Substitutions in a minibinder against an archaeal elongation factor-like protein

The target was a translation elongation factor-like protein from a Candidatus Diapherotrites archaeon.

Target sequence: MDTENVVVEVGEVYNIKGIGIVIGAKIINGVLKPSMKASINGKNAIVRIIEDRGLKLLQARTGENVAVNLYGIERQDIQKGSQIEFT

Starting binder sequence: SKADEEGAEADKRELISLLRELAKKDPDAHKELHSLFVENYAMLAAHAPKADKKMIIQIFRILFRTLIERVQAILNQ

This is the structural model for those sequences.
């Protein structure tokens, strides 16, 4: 049950003007993939790009630290240190 | 890593070269995209001493590659 949930711990949060929100993300549980969604502050945060070492990734697994570009939220909706569940 | 830093620097140089081409063909788009480059670069550079080095390099690369794609799209119109 818990291994089916995708949980990400939010590191630094960057508001890249003209591009959107990019977070440093540690995958705590499960496998994060593009197009997955999280409900944050009543909004749908959608994973646009997952990147590591200059490569766009098809997924990020538990234990990995990656950069994640999120669509659909604003900087004030997300906090460093929080955990986010994606589906 | 050293390779990640070199890759980011290469992306930056490619972006700068493409922005020079854009300035010749579409000065208004150049002004907009150059401003996004400069403003975001400055923000990231100011944060970099406090940031995880691996992560901040990845963020720089997202910035450079996204802008490269946007400039290329305009140049191909």
């Amino acid at each position: 049950m818990d291994t089916e949930n995708v949980v990400v711990e939010v590191g630094e949060v960057y508001n890249i003007k003209g591009i959107g929100i990019v977070i440093g993300a540690k995958i705590i549980n499960g496998v994060l993939k593009p197009s997955m969604k999280a409900s944050i502050n009543g909004k749908n945060a959608i994973v646009r790009i997952i990147e590591d070492r200059g490569l766009k990734l098809l997924q990020a697994r538990t234990g990995e630290n990656v950069a994640v570009n999120l669509y659909g939220i604003e900087r004030q909706d997300i906090q460093k240190g929080s955990q986010i569940e994606f589906t | 890593s050293k390779a990640d830093e070199e890759g980011a620097e290469a992306d930056k140089r490619e972006l700068i070269s493409l922005l020079r081409e854009l300035a010749k063909k579409d000065p208004d788009a150049h002004k907009e995209l150059h401003s996004l480059f400069v403003e975001n670069y400055a923000m990231l550079a100011a944060h970099a001493p406090k940031a995880d080095k691996k992560m901040i390099i990845q963020i720089f690369r997202i910035l450079f590659r996204t802008l490269i794609e946007r400039v290329q799209a305009i140049l191909n119109q």

All structures and binding outcomes described here were predicted by computation, and none was measured in an assay.

Round 1 made N40Q in the binder's second helix, where the asparagine lay against target I16 and K17 and hydrogen-bonded to the K17 backbone. Predicted affinity fell, and the starting design remained the parent. The glutamine kept both contacts and the hydrogen bond, so no lost interaction explained the result. Its extra methylene may have made the same bond harder to form without strain.

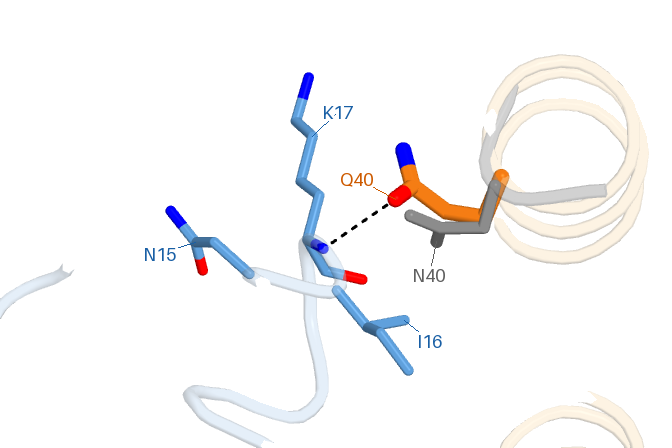
N40Q beside target N15, I16 and K17, with the old side chain in gray, the new one in orange and target residues in blue. Throughout, dashed lines are the polar contacts of just the one model drawn; the discussion ignores those that don't recur across predictions.

Round 2 combined L36R and E39A in the same helix. L36 had rested on target K17 and G18, and E39 had formed a salt bridge with K17. The pair lowered predicted affinity sharply and was discarded. The arginine still reached K17 and G18, but the alanine had no lasting contact with the target. Removing a negative charge and adding a positive one beside a lysine was probably unfavorable, though this round could not apportion the loss.

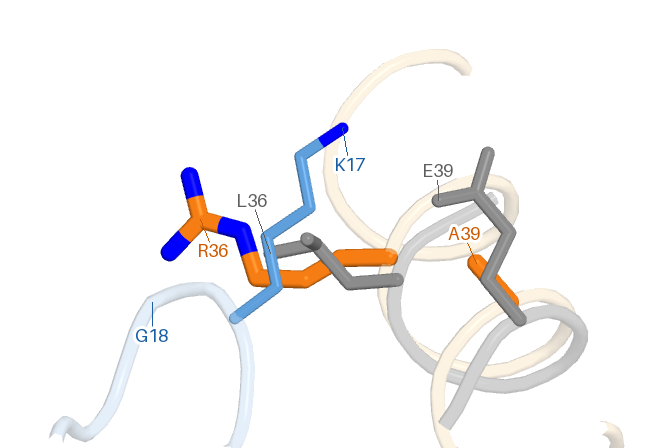
L36R and E39A with target K17 and G18.

Round 3 tried N40Y, putting an aromatic ring in place of the small amide bonded to the target's K17 backbone. There was a large fall in predicted affinity, and the parent was kept. The complex could not be modelled reliably, leaving the tyrosine's contacts unknown. A ring this large plausibly had no room so close to the target's main chain.

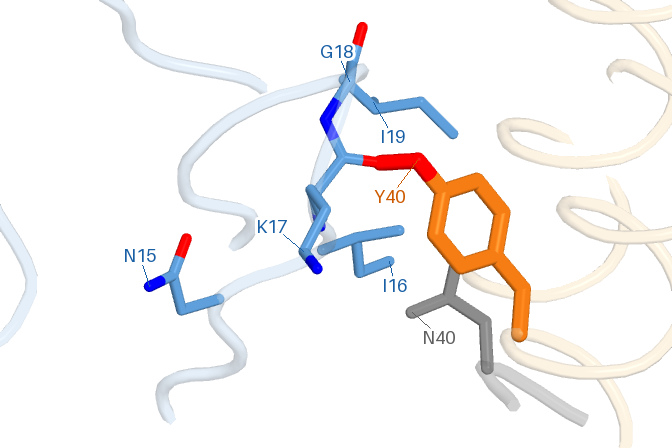
N40Y near target N15, I16, K17, G18 and I19.

In round 4, R70Q replaced a third-helix arginine that hydrogen-bonded to the backbone of target G18. Predicted affinity was essentially unchanged, so the parent stayed. The glutamine made no persistent contact with the target, suggesting that the arginine's bond had been worth little, as is common for long, flexible side chains that can equally well bond to water.

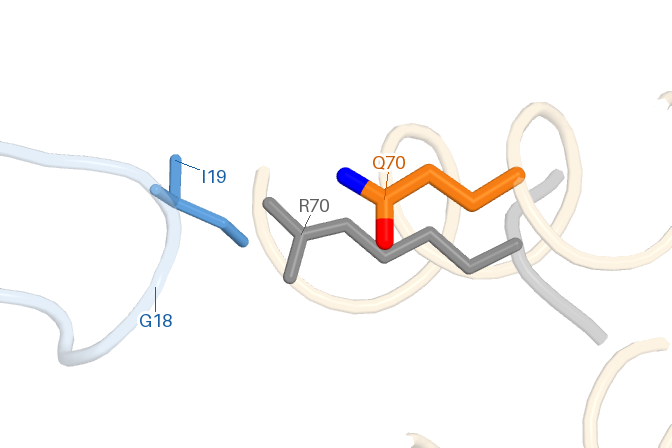
R70Q with target G18 and I19.

Round 5 paired E39G, at the salt bridge to target K17, with I56V, at a third-helix residue touching target Y14. Predicted affinity held about level, and neither was carried forward. The glycine lost the salt bridge and the valine only grazed Y14, while binder M55 gained a contact with target I23. Unless that gain concealed a cost, the salt bridge was dispensable, which cast suspicion on L36R in round 2.

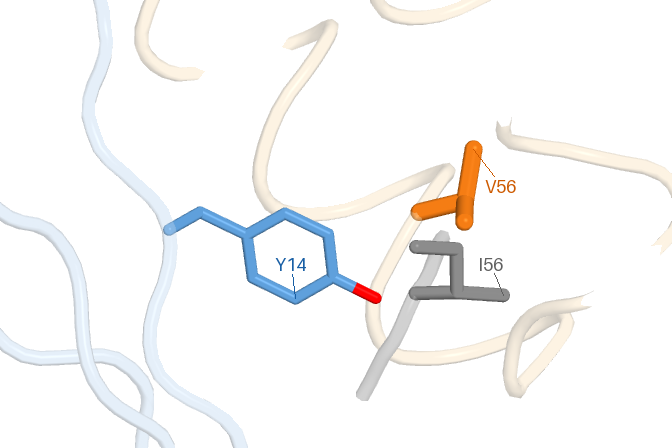
I56V beside target Y14.

Round 6 moved to the first helix with D4L, where the aspartate had touched target R53. No appreciable change in predicted affinity followed, and the parent was retained. The leucine touched R53 too. Since an acid and a hydrocarbon served about equally, this position near the binder's N-terminus probably contributed little.

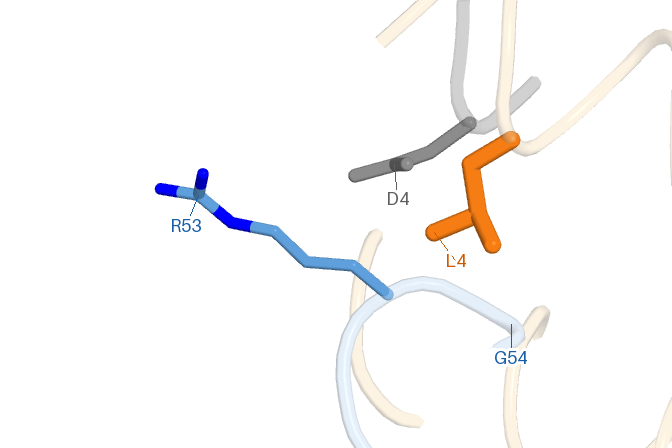
D4L near target R53 and G54.

Round 7 introduced N40I, exchanging the amide that met target I16 and K17 for a branched hydrocarbon. Predicted affinity dropped steeply, and the substitution was set aside. No trustworthy binding arrangement emerged. Isoleucine is close to asparagine in size, but its side chain cannot hydrogen-bond to the K17 backbone, and its branching may also have fitted poorly.

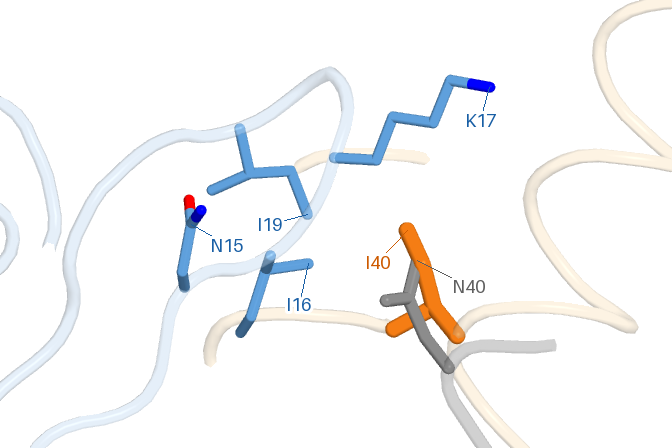
N40I among target N15, I16, K17 and I19.

Round 8 tested N40M, a flexible, unbranched replacement for the asparagine bonded to target K17. Predicted affinity fell far below that of the parent, which was kept. The methionine still lay against I16 and K17, but the backbone hydrogen bond was gone. Taken together, the variants at position 40 suggested a need for both an amide and the right reach: glutamine kept the bond and lost some ground, while the three residues without an amide lost much more.

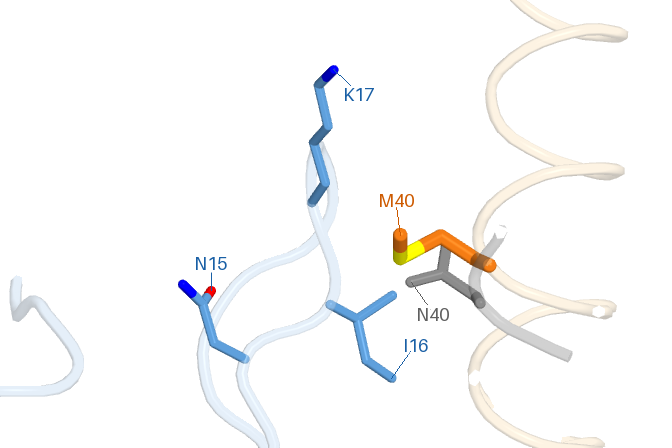
N40M beside target N15, I16 and K17.

Round 9 made F60Q in the third helix, at a phenylalanine with no regular contact with the target. Predicted affinity rose, and this design became the parent. The glutamine did not engage the target either, but binder M55 gained contacts with target V22 and I23, and binder L63 with target I19. The effect was presumably indirect, perhaps because removing the bulky ring let the helix settle differently against the target's hydrophobic residues.

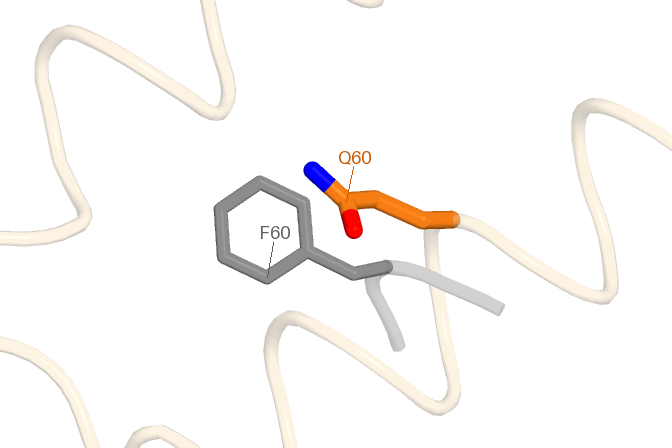
F60Q, with no target residue near enough to be shown.

Round 10 brought Q58H, also in the third helix. In the new parent, the glutamine hydrogen-bonded to the backbone of target E51 and touched E51 and A67. The result was a fall in predicted affinity, so Q58 stayed. The histidine hydrogen-bonded to E51 and touched target E51, D52, R53 and A67, so a broader footprint did not help. Its rigid ring may have been less suited than an amide to the target's backbone groups.

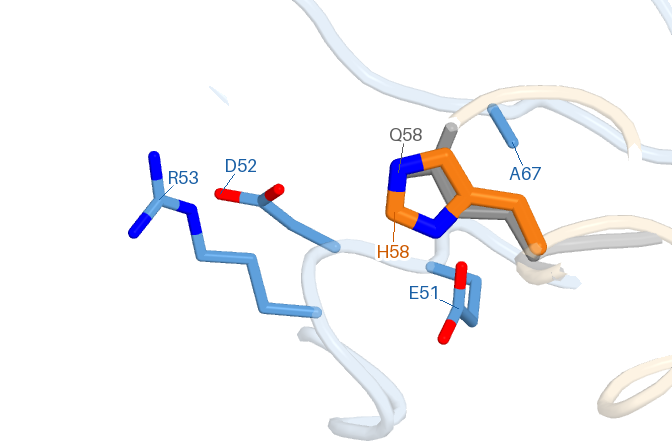
Q58H with target E51, D52, R53 and A67.

In round 11, I62F altered a third-helix residue seated on target V22, I49, E51 and N69. This raised predicted affinity, and the design carrying F60Q and I62F became the parent. The phenylalanine kept those contacts, added target A67 and made a hydrogen bond to E51 through its own backbone. Elsewhere, binder M43 and L44 gained contact with target Y14, while binder M55 left Y14, V22 and I23 and picked up G11. The larger ring probably covered this partly hydrophobic patch of strand more fully, although the surrounding shifts may have contributed.

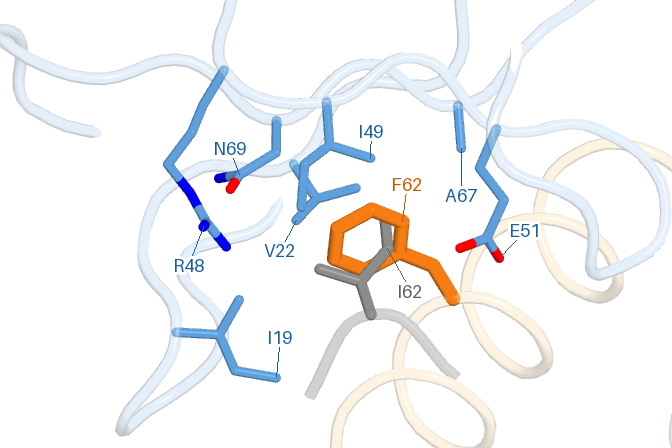
I62F with target I19, V22, R48, I49, E51, A67 and N69.

Round 12 combined E39Q and R65G. The glutamate had been salt-bridged to target K17, and the arginine, in the third helix, had touched target G54. Predicted affinity neither rose nor fell appreciably, and the parent stood. Q39 touched K17 and hydrogen-bonded to it, G65 lost touch with the target, and binder F62 gained a contact with target I19. Once more the charge at position 39 looked optional, and the R65 contact also seemed minor.

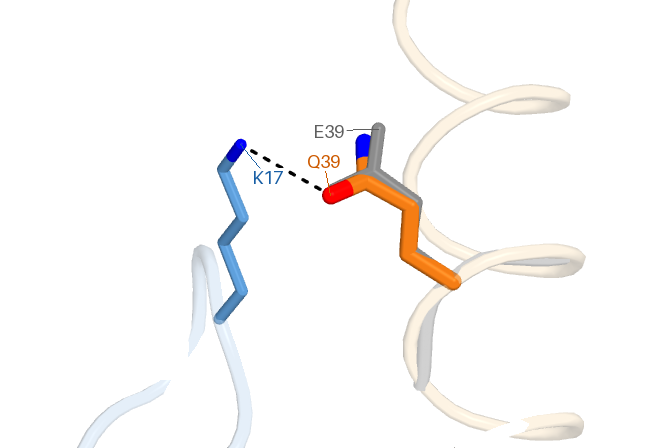
E39Q beside target K17.

Round 13 joined L44E in the second helix with R61H in the third. L44 had leaned on target Y14, while R61 touched target R53 and hydrogen-bonded to its backbone. Predicted affinity fell heavily, and both were dropped. E44 still touched Y14, and H61 kept the arginine's interactions and added target G54. Binder D4 gained a salt bridge with R53 and binder M55 a contact with target A25, but F62 lost its backbone bond to target E51. Placing a carboxylate against the Y14 ring was a plausible cost, though neither substitution was tested alone.

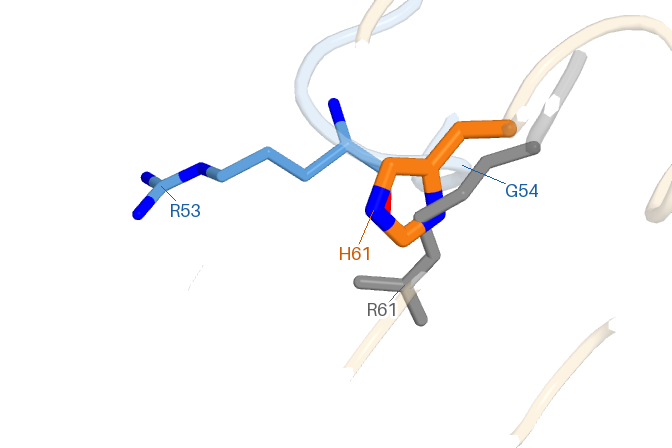
R61H with target R53 and G54.

Round 14 made Q58S. In this parent, the glutamine hydrogen-bonded to target D52 and the backbone of target N65, and touched V66. A large drop in predicted affinity left the parent in place. The serine only brushed target E51, D52, R53 and A67, and was apparently too short to replace the hydrogen bonds. Binder F62 gained target I19, but binder M43 lost Y14 and binder M55 lost G11 and E12, suggesting that position 58 also helped to seat its neighbors.

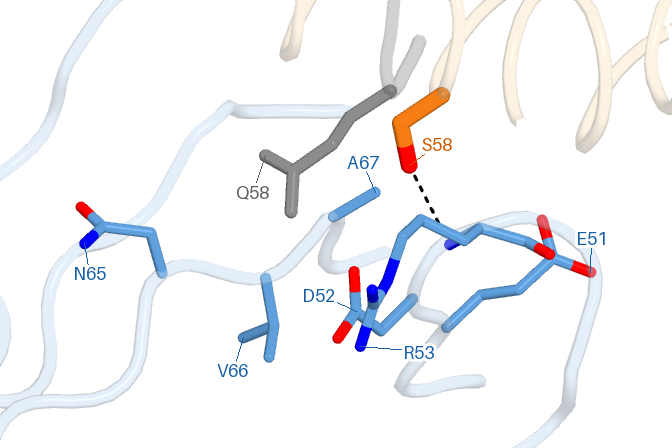
Q58S with target E51, D52, R53, N65, V66 and A67.

Round 15 tried F62D, at the phenylalanine that covered target V22, I49, E51, A67 and N69 and bonded to E51 through its backbone. Predicted affinity was much lower, and F62 was retained. The binder could not be placed on the target with any certainty. Aspartate would offer little nonpolar surface to V22 and I49 and would bring a negative charge close to E51, both likely penalties.

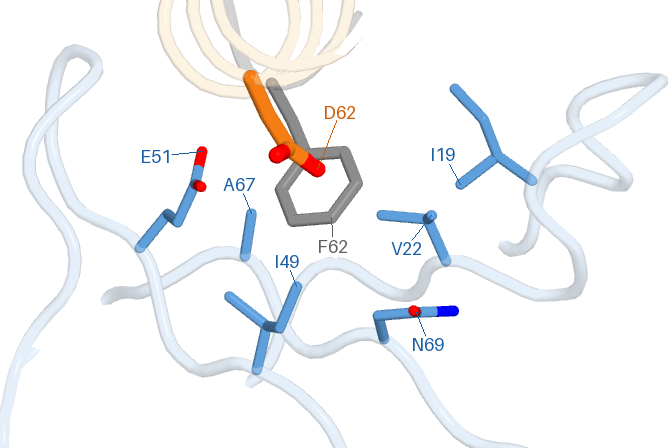
F62D near target I19, V22, I49, E51, A67 and N69.

Round 16 combined M55Q and Q58N. M55 had touched target G11, E12 and G24, while Q58 bonded to target D52 and the N65 backbone and touched V66. Predicted affinity rose, and both were carried forward. Q55 stayed against E12 and G24 and added hydrogen bonds to the E12 backbone and to N65. N58 kept a bond to target D52 and made another to the R53 backbone. The binder's own D52 gained contact with target E12, and binder I59 with target I23. The two amides seemed to share out the nearby polar groups, with Q55 taking over N65, but neither could be credited separately.

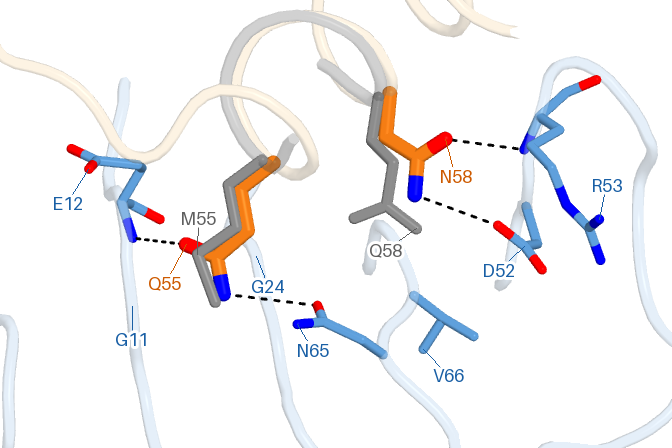
M55Q and Q58N with target G11, E12, G24, D52, R53, N65 and V66.

That design, carrying M55Q, Q58N, F60Q and I62F, was the best of the run. Its predicted affinity was far above that of the starting binder, and its interface was modelled with confidence.

Final binder sequence: SKADEEGAEADKRELISLLRELAKKDPDAHKELHSLFVENYAMLAAHAPKADKKQIINIQRFLFRTLIERVQAILNQ

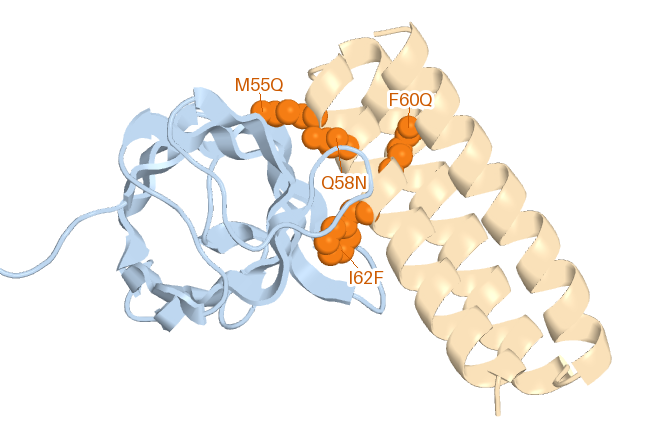
The whole final complex, with the target in pale blue, the binder in pale orange and side chains that differ from the start as orange spheres.

For this target, the predictions favored a hydrophobic center surrounded by well-placed amides. Binder position 62 did best with phenylalanine over target V22 and I49, next to I59 on target Y14, V22 and I23. Binder M43, L44, H47 and I56 completed the cover of Y14. Position 40 preferred asparagine, bonded to the target's K17 backbone, to every alternative tried. Position 58 did best with an amide, and the favored pairing was N58, bonded to target D52 and R53, with Q55, bonded to target E12 and N65. Away from direct contact, glutamine was preferred to phenylalanine at position 60.

The predictions argued against longer or hydrophobic residues at binder position 40, serine or histidine at 58, and aspartate at 62. Less certainly, since each came with a second substitution, they also disfavored a positive charge at 36 beside target K17 and a negative charge at 44 beside target Y14. The charged side chains at binder positions 4, 39, 65 and 70 appeared to matter little to predicted affinity.